Interface chemistry of a minibinder against a mycobacterial DUF5642 protein

The starting design is a 63-residue, three-helix minibinder modelled against a DUF5642 domain-containing protein from Mycobacteriaceae.

Target sequence: MSVRKSLVASSVGLILCAQALTGCGGSQKPLDTTKLFNVQSTFGSDYKTQTKGPNDIDPKILGEQKMPPGVTFDPADCADYAANTGRPPKGVQGKMSMVSIVGGGNQLVVIAMQTDQELTYDEADAEKCRHVSFSAGKLTGYLDEVDAPEIDHVKTVGSHSEIELAGKDGQTQSRESYTFTAYMGTALVQVTANPQAVKGQAPAMVDADRARQLLVDSVSALRD

Starting binder sequence: FVLQINILIFLLDFIEYNDDDEIDDDTFKLAVDLIKIIIPNPFSEEKLDYYQEVIEKILEKSN

Folding the sequences together gives this model.
């Protein structure tokens, strides 16, 4: 109340409510990232699940990093976007939890973070870098924006990548992956889906729709 | 961020499943560089736990 008395002069907080278009709405208690673990129950017995957390966010994962010098991008000015999209900004503190799910030829990993800062998606960089190709010698690939599930009052984004490597004999191996991210104010949920590596077998198709559903289920679990 | 991990995982599988003669020096160097970028990150430990033995062998060879 003392803080309000100094700020508001207190008309029912009309000015406070204006601040609350984003900030007053952000007066909720921090999300409990371990509620993410409830998504394990959305997978049947033919999947294996593991949980990790809650852990403090390690400051070593924060701030921008460069791709190795041998990797080139087209558009060239999308290199930093490709290397750093989804990386928390420097100085962020908070908690994170994770669920790993393996089955159906896929590995899905979902991570929830609750932080002390608004986590935002840079629309301008994303629009510029909707389609990025990259190469490093015999490795080539691309990163493309794809549809993410619509979640009420949550910004969602999706990406698809495909990586190809040419062997010495000219035969190629390739792998795709999907990432779906939900921005929830000071919280973030990210699903990645990859083929599970099996020696001597071609990679399975990635079940992108299951990954989309996992994002939806994860946001739902965290809101509950 | 996720792209770095995806490229590394692909390279680790490639290195694990192919003979040393089929892995050119540039591919091996890229894997080493990505390991050094990613491994200090606890986020990546869960995704890369399966590859721990391969990662150790790669780092030993890079010396």
């Amino acid at each position: 109340m003392s803080v309000r008395k100094s700020l508001v002069a207190s008309s029912v907080g009309l000015i406070l409510c204006a601040q609350a278009l984003t900030g007053c709405g952000g007066s909720q208690k921090p999300l409990d990232t371990t509620k993410l673990f409830n998504v394990q129950s959305t997978f049947g017995s033919d999947y294996k699940t593991q949980t990790k957390g809650p852990n403090d966010i390690d400051p070593k994962i924060l701030g921008e990093q460069k791709m190795p010098p041998g990797v080139t991008f087209d558009p060239a000015d999308c290199a930093d976007y490709a290397a750093n999209t989804g990386r928390p900004p420097k100085g962020v503190q908070g908690k994170m939890s994770m669920v790993s799910i393996v089955g159906g030829g896929n590995q899905l990993v979902v991570i929830a973070m609750q932080t002390d800062q608004e986590l935002t998606y840079d629309e301008a960089d994303a629009e510029k870098c909707r389609h990025v190709s990259f190469s490093a010698g015999k490795l080539t690939g691309y990163l493309d924006e794809v549809d993410a599930p619509e979640i009420d009052h949550v910004k969602t984004v999706g990406s698809h990548s495909e990586i190809e490597l040419a062997g010495k004999d000219g035969q190629t191996q390739s792998r795709e992956s999907y990432t779906f991210t939900a921005y929830m104010g000071t919280a973030l949920v990210q699903v990645t889906a990859n083929p599970q590596a099996v020696k001597g077998q071609a990679p399975a198709m990635v079940d992108a729709d299951r990954a989309r559903q996992l994002l939806v289920d994860s946001v739902s679990a965290l809101r509950d | 961020f996720v792209l770095q991990i995806n490229i590394l995982i692909f390279l680790l599988d490639f290195i694990e499943y192919n003979d040393d003669d089929e892995i050119d020096d540039d591919t091996f160097k890229l894997a080493v560089d990505l390991i050094k970028i990613i491994i200090p990150n606890p986020f990546s430990e869960e995704k890369l736990d399966y590859y721990q033995e391969v990662i150790e062998k790669i780092l030993e060879k890079s010396n």

Helix 1 lies along the target's strands, with binder Leu3 and Ile7 against target Phe134, and binder Phe10 against target Ile163 to Leu165 and Gln173 to Arg175. Helix 2 rests on the target loop containing Pro68, while helix 3 meets target Ile61, Met96, Met98 and Ile111. All structures and effects on binding come from computational prediction of the interface, not from measurement. Each mutant carries edits to the binder and is compared with the reference, the best design up to that point.

1. With p.Val2Lys + p.Phe10Leu + p.Ile23Thr in place, predicted engagement is far worse than for the starting design. No reliable binding mode emerges. In the reference, binder Val2 touches target Thr179, Phe10 spans the strands around target Leu165 and Arg175, and Ile23 only grazes target Lys168. Losing the broad aromatic ring is a plausible cause, but the edits cannot be separated.

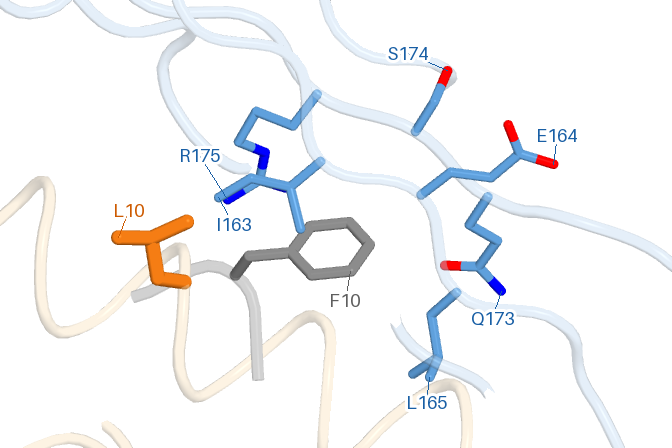
p.Phe10Leu, laid onto the earlier pose, beside target Ile163, Leu165 and Arg175, with the old side chain gray, the new one orange and target residues blue. Throughout, dashed lines are the polar contacts of just the one model drawn; the text goes by what most predictions agree on, which may be fewer bonds.

2. The p.Phe1Met + p.Phe43Leu mutant shows better predicted binding and becomes the reference. Binder Met1 keeps the backbone hydrogen bond to target Ala83 and the contact with Arg87, and adds Gln65. Binder Leu43 stays against target Ile111 but exchanges Met96 and Met113 for Ile61. Aliphatic chains may fit these sites more easily than rings, though neither edit can be credited alone.

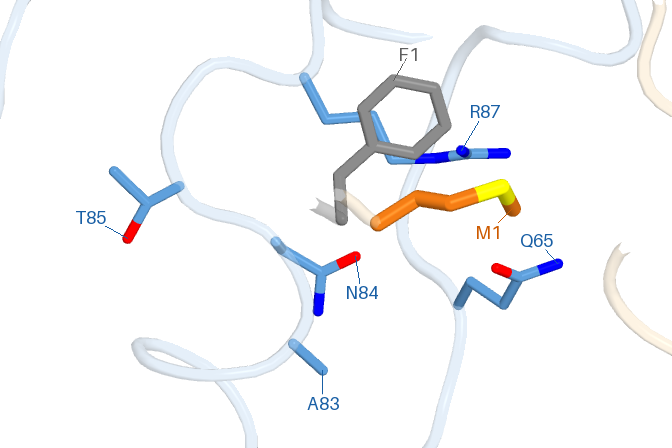
p.Phe1Met beside target Gln65, Ala83 and Arg87.

3. p.Leu30Trp makes predicted binding essentially no different, and the reference stands. Binder Leu30 rests on target Pro68, whereas tryptophan also reaches Met67, Val71, Ala136 and Leu139 and hydrogen-bonds to the Pro69 backbone. Helix 3 meanwhile loses contact with target Ala197, which may offset the wider footprint.

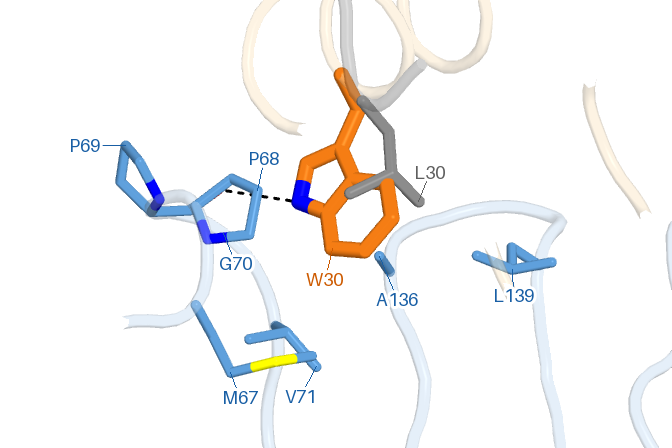
p.Leu30Trp among target Met67, Pro68, Val71, Ala136 and Leu139.

4. For p.Met1Tyr + p.Leu3Met + p.Asn18Tyr, the prediction is reduced binding, so the edits are dropped. Binder Tyr1 loses target Gln65, and Met3 trades target Met67 for Phe73 and Leu143. Binder Tyr18 preserves the hydrogen bond to target Gln173 and adds packing. A looser hold on the target's Gln65 to Met67 stretch could account for the decline.

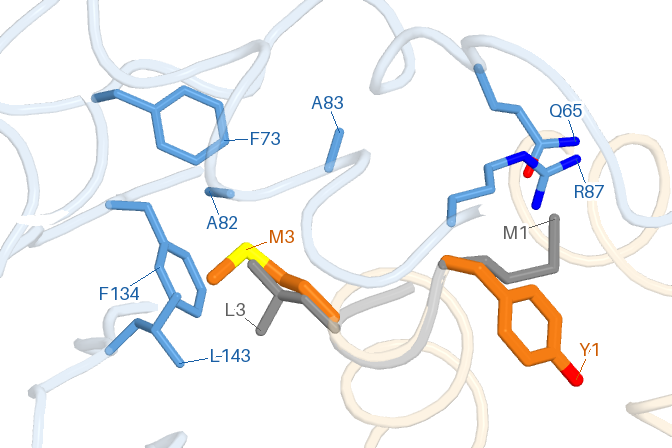
p.Leu3Met and p.Met1Tyr near target Gln65, Phe73, Ala83 and Phe134.

5. With p.Ile37Gln in place, the target is predicted to be engaged less well than by the reference, which is retained. Binder Ile37 contacts target Gln65 and Pro68, but glutamine keeps only Pro68, and binder Leu30 and Asp33 come away from that proline. A long polar chain seems a poor partner for the nonpolar ring.

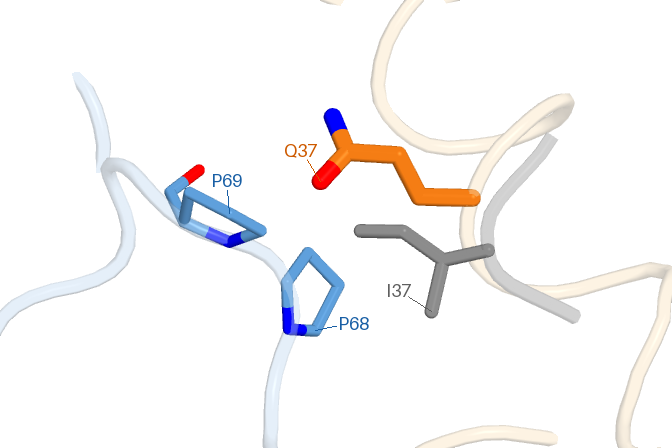
p.Ile37Gln beside target Pro68 and Pro69, with the old binder laid onto the new pose.

6. The p.Leu34Val mutant shows poorer predicted binding and is set aside. Both side chains touch target Pro68, so the local contacts explain little. Binder Leu30 does lose that proline, suggesting that the shorter valine, which is also less suited to helices, alters the seating of helix 2.

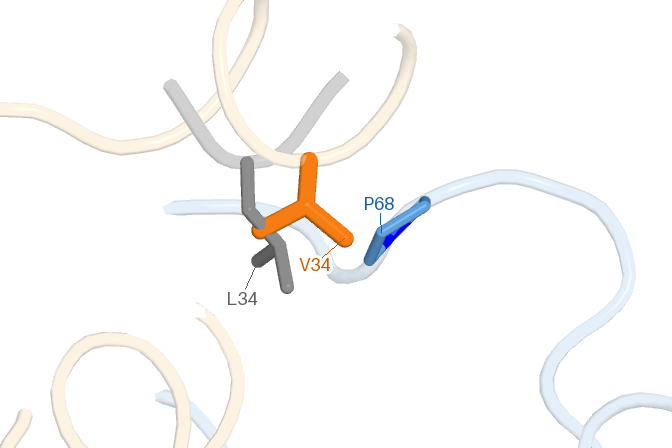
p.Leu34Val against target Pro68.

7. p.Glu46Tyr leaves predicted binding about the same and is not adopted. Binder Glu46 forms a salt bridge with target Lys52 and a hydrogen bond to Ser100. Tyrosine gives up both and lies against target Lys52 and Met98. These polar bonds appear dispensable, perhaps because nonpolar contact compensates.

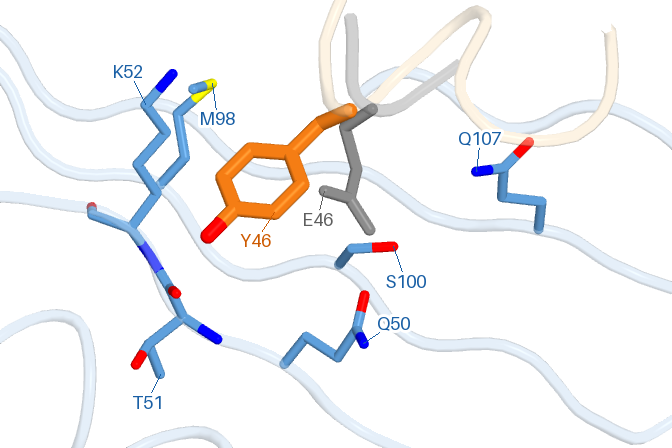
p.Glu46Tyr near target Lys52, Met98 and Ser100.

8. For p.Thr27Ser, the prediction is enhanced binding, and this mutant becomes the reference. Binder Thr27 hardly reaches target Leu165, whereas serine settles against it. Binder Asp24 also gains contact with target Lys138, and Leu30 with target Val71. Removing a methyl group may let the start of helix 2 approach more closely.

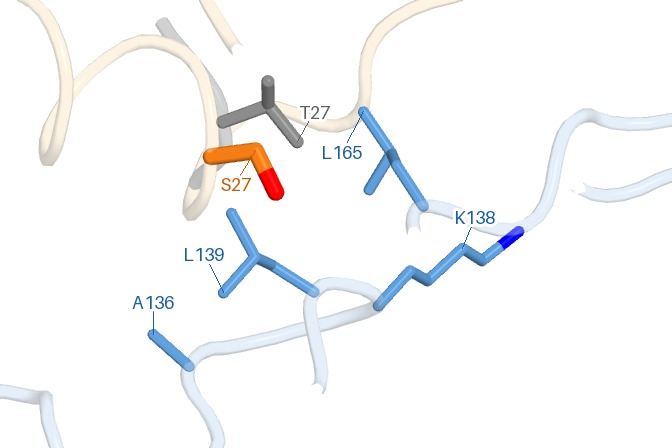
p.Thr27Ser near target Lys138, Leu139 and Leu165.

9. With p.Asn6Arg + p.Asp33Leu + p.Tyr51Glu in place, predicted engagement falls below that of the reference, which stays. Binder Arg6 replaces a hydrogen bond to target Ser177 with bonds to Ser161 and Thr179, but brings positive charge near target Arg175. Binder Leu33 still touches target Pro68, while Glu51 gives up the tyrosine's contact with target Ala197. Charge repulsion and lost packing are both possible causes.

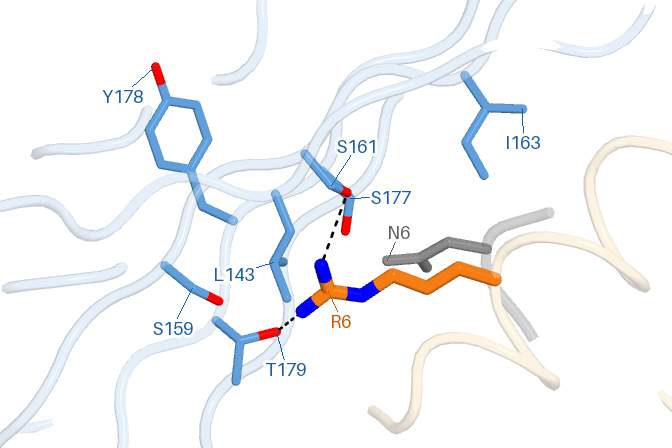
p.Asn6Arg near target Ser161, Ser177 and Thr179.

10. The p.Glu22Tyr + p.Glu46Leu mutant shows essentially unchanged predicted binding and is not kept. Binder Tyr22 meets target Gly167 and hydrogen-bonds to Asp169, in a loop that glutamate only brushes. Binder Leu46 loses the hydrogen bond to target Ser100 but covers Lys52, Met98 and Ser100, again suggesting that packing can replace polar bonding here.

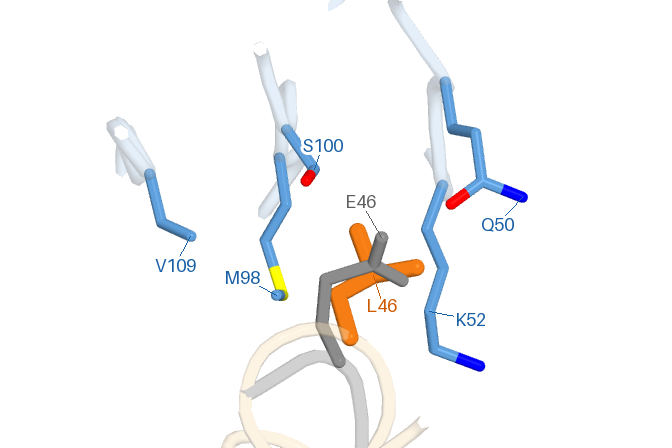
p.Glu46Leu near target Lys52, Met98 and Ser100.

11. p.Asn6Asp + p.Asp33Asn + p.Ile37Lys makes predicted binding much weaker, so the reference holds. The binder shifts, and its Asp6 bonds to target Ser161 instead of Ser177. Binder Asn33 leaves target Pro68, while Lys37 keeps it and bonds to the Pro69 backbone but loses Gln65. Another long polar chain at position 37 is a plausible liability, although no edit is isolated.

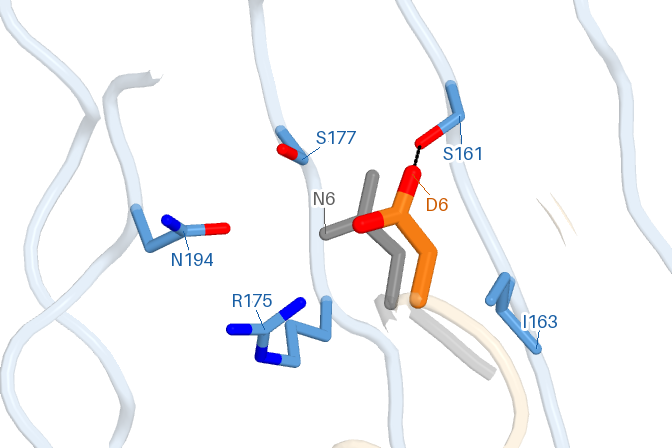
p.Asn6Asp near target Ser161, Arg175 and Ser177.

12. For p.Met1Gly, the prediction is little effect on binding, and methionine is retained. Glycine loses the packing against target Gln65 and the backbone bond to Ala83, but its backbone bonds to Gln65, as does binder Gln4. The terminus apparently can rearrange to do without a side chain.

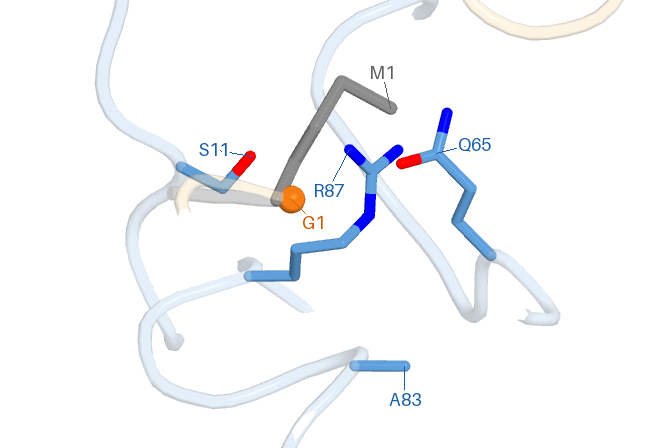
p.Met1Gly near target Gln65, Ala83 and Arg87.

13. With p.Leu11Glu + p.Glu22Gln + p.Leu30Phe in place, predicted engagement is far worse, and the edits are discarded. Binder Gln22 gains a backbone bond to target Lys168, and Phe30 extends to target Ala136 and Leu139. Binder Glu11 stays against target Leu139, putting a carboxylate where leucine offered a hydrophobic match. Since the larger tryptophan is tolerated at position 30, this charge is the likeliest cause.

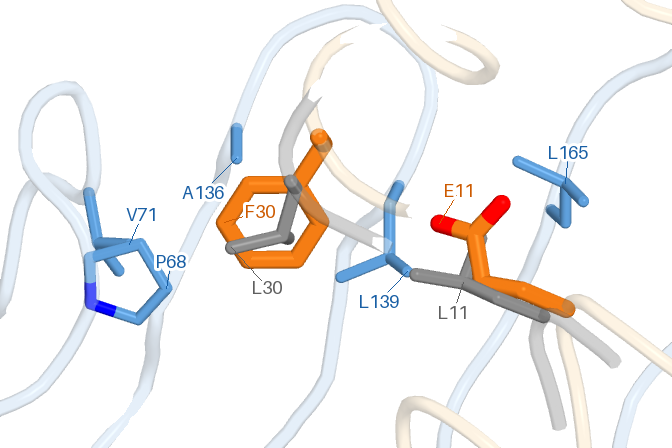
p.Leu30Phe and p.Leu11Glu near target Pro68, Val71, Ala136 and Leu139.

14. The p.Ile37Ser + p.Asn41Trp + p.Leu43Met mutant shows about the same predicted binding, leaving the reference in place. Binder Ser37 largely withdraws from target Gln65 and Pro68, and Met43 leaves target Ile61, Met96 and Ile111. Binder Trp41 keeps target Ile61, adds Ile111 and Met113, and hydrogen-bonds to Gln190. It may take over the hydrophobic patch that Leu43 covers in the reference.

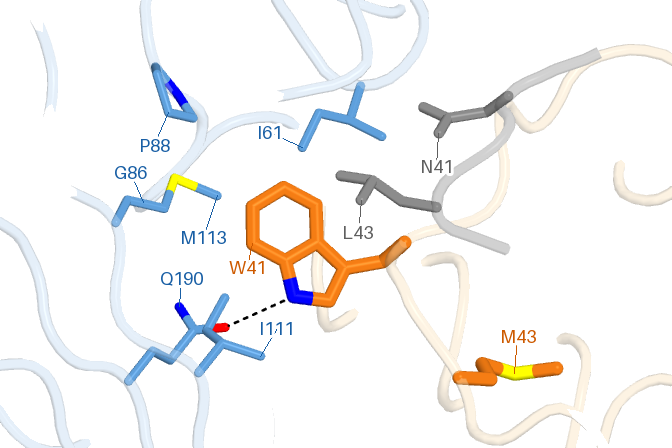
p.Asn41Trp and p.Leu43Met near target Ile61, Ile111, Met113 and Gln190, with the old binder laid onto the new pose.

15. p.Asn6Asp + p.Phe10Tyr + p.Phe14Tyr makes predicted binding stronger, and this mutant becomes the reference. Binder Asp6 keeps the hydrogen bond to target Ser177, adds one to Ser161 and forms a salt bridge with Arg175. Binder Tyr10 retains most of the ring's packing and hydrogen-bonds to the target backbone at Leu165 and Gln173. Binder Tyr14 keeps target Leu165 but loses Gln173. The new polar bonds probably contribute, though their shares are unresolved here.

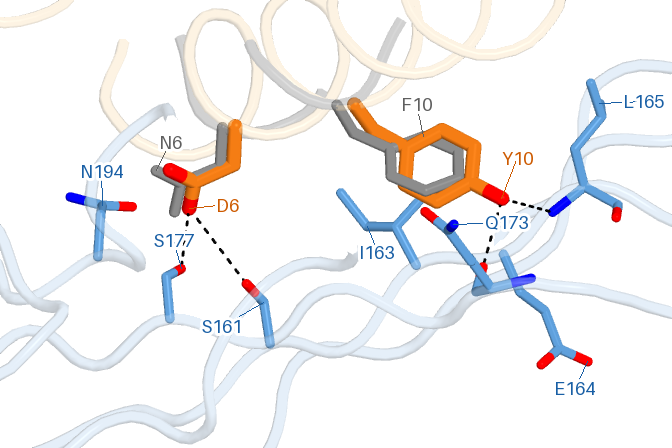
p.Phe10Tyr and p.Asn6Asp near target Ser161, Leu165, Gln173 and Ser177.

16. For p.Asp6Asn, the prediction is reduced binding, so aspartate stays. Asparagine keeps the bond to target Ser177 but loses Ser161 and the Arg175 salt bridge. Because the side chains are similar in size, this reversion points to the value of the negative charge. Aspartate forms no such bridge in the shifted pose of mutant 11, so its benefit probably depends on placement.

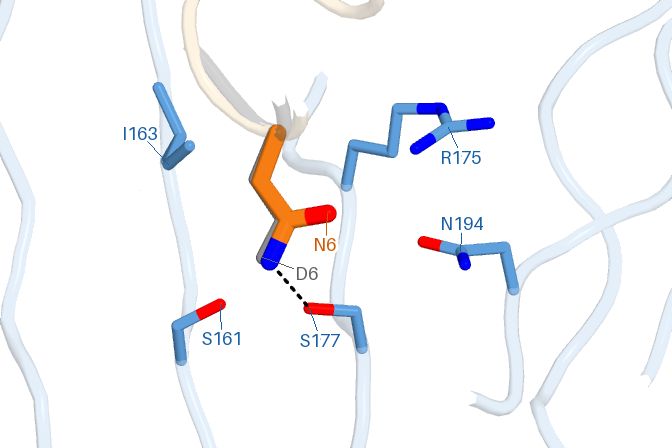
p.Asp6Asn near target Ser161, Arg175 and Ser177.

17. With p.Tyr10Trp + p.Asp24Tyr + p.Tyr51Leu in place, predicted engagement is far worse than for the reference, which is kept. The mutant cannot be placed reliably on the target. In the reference, binder Asp24 makes only marginal contact and Tyr51 touches target Ala197, whereas Tyr10 is extensively packed and hydrogen-bonded. Tryptophan may be too bulky for that site, but the other edits could contribute.

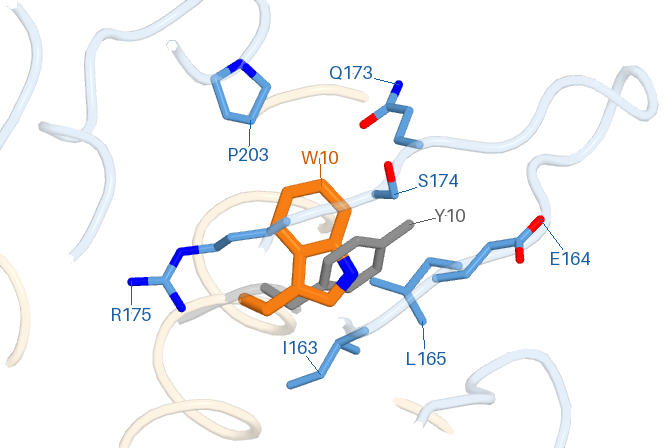
p.Tyr10Trp beside target Ile163, Leu165, Gln173 and Arg175.

18. The p.Ile37Val + p.Glu46Ile mutant shows essentially unchanged predicted binding and is not adopted. Binder Val37 only skims target Pro68, while Ile46 gives up its polar bonds and lies against target Lys52, Met98 and Ser100. This agrees with the earlier tolerance of a small residue at position 37 and nonpolar ones at position 46.

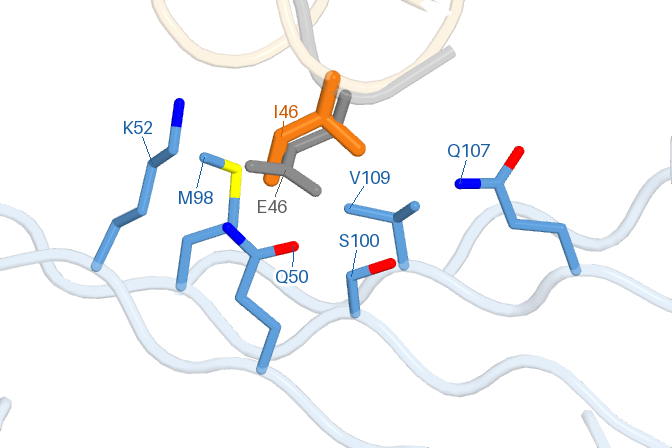
p.Glu46Ile near target Lys52, Met98 and Ser100.

The best design overall is mutant 15, which carries p.Phe1Met + p.Asn6Asp + p.Phe10Tyr + p.Phe14Tyr + p.Thr27Ser + p.Phe43Leu. Its interface is modelled with confidence, and its predicted binding is far better than that of the starting design.

Final binder sequence: MVLQIDILIYLLDYIEYNDDDEIDDDSFKLAVDLIKIIIPNPLSEEKLDYYQEVIEKILEKSN

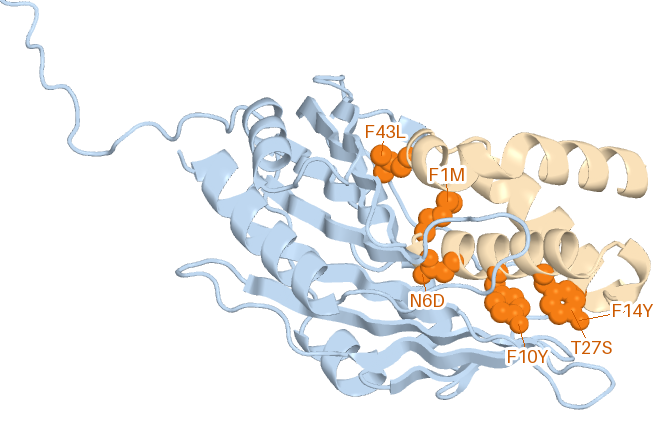
The final complex, with the target pale blue, the binder pale orange and side chains that differ from the start as orange spheres.

The predictions favor an interface built around helix 1. Binder position 6 is best served by aspartate facing target Ser161, Ser177 and Arg175. Position 10 suits phenylalanine or tyrosine, the latter also bonding to the target backbone. Hydrophobic binder residues at positions 3, 7 and 11 cover target Met67, Phe134, Ile163 and Leu139. On helix 2, the predictions favor serine at position 27 beside target Leu165 and leucine at position 34 against target Pro68. The patch around target Ile61 and Ile111 appears to need hydrophobic cover, from binder Leu43 or possibly Trp41.

Binder positions 1, 30 and 46 tolerate some variation, but extra contacts there do not in themselves improve predicted binding. Single edits argue against valine at position 34, glutamine at 37 and a return to asparagine at 6. Combined edits suggest, less firmly, avoiding arginine at position 6, leucine or tryptophan at 10, glutamate at 11 and lysine at 37.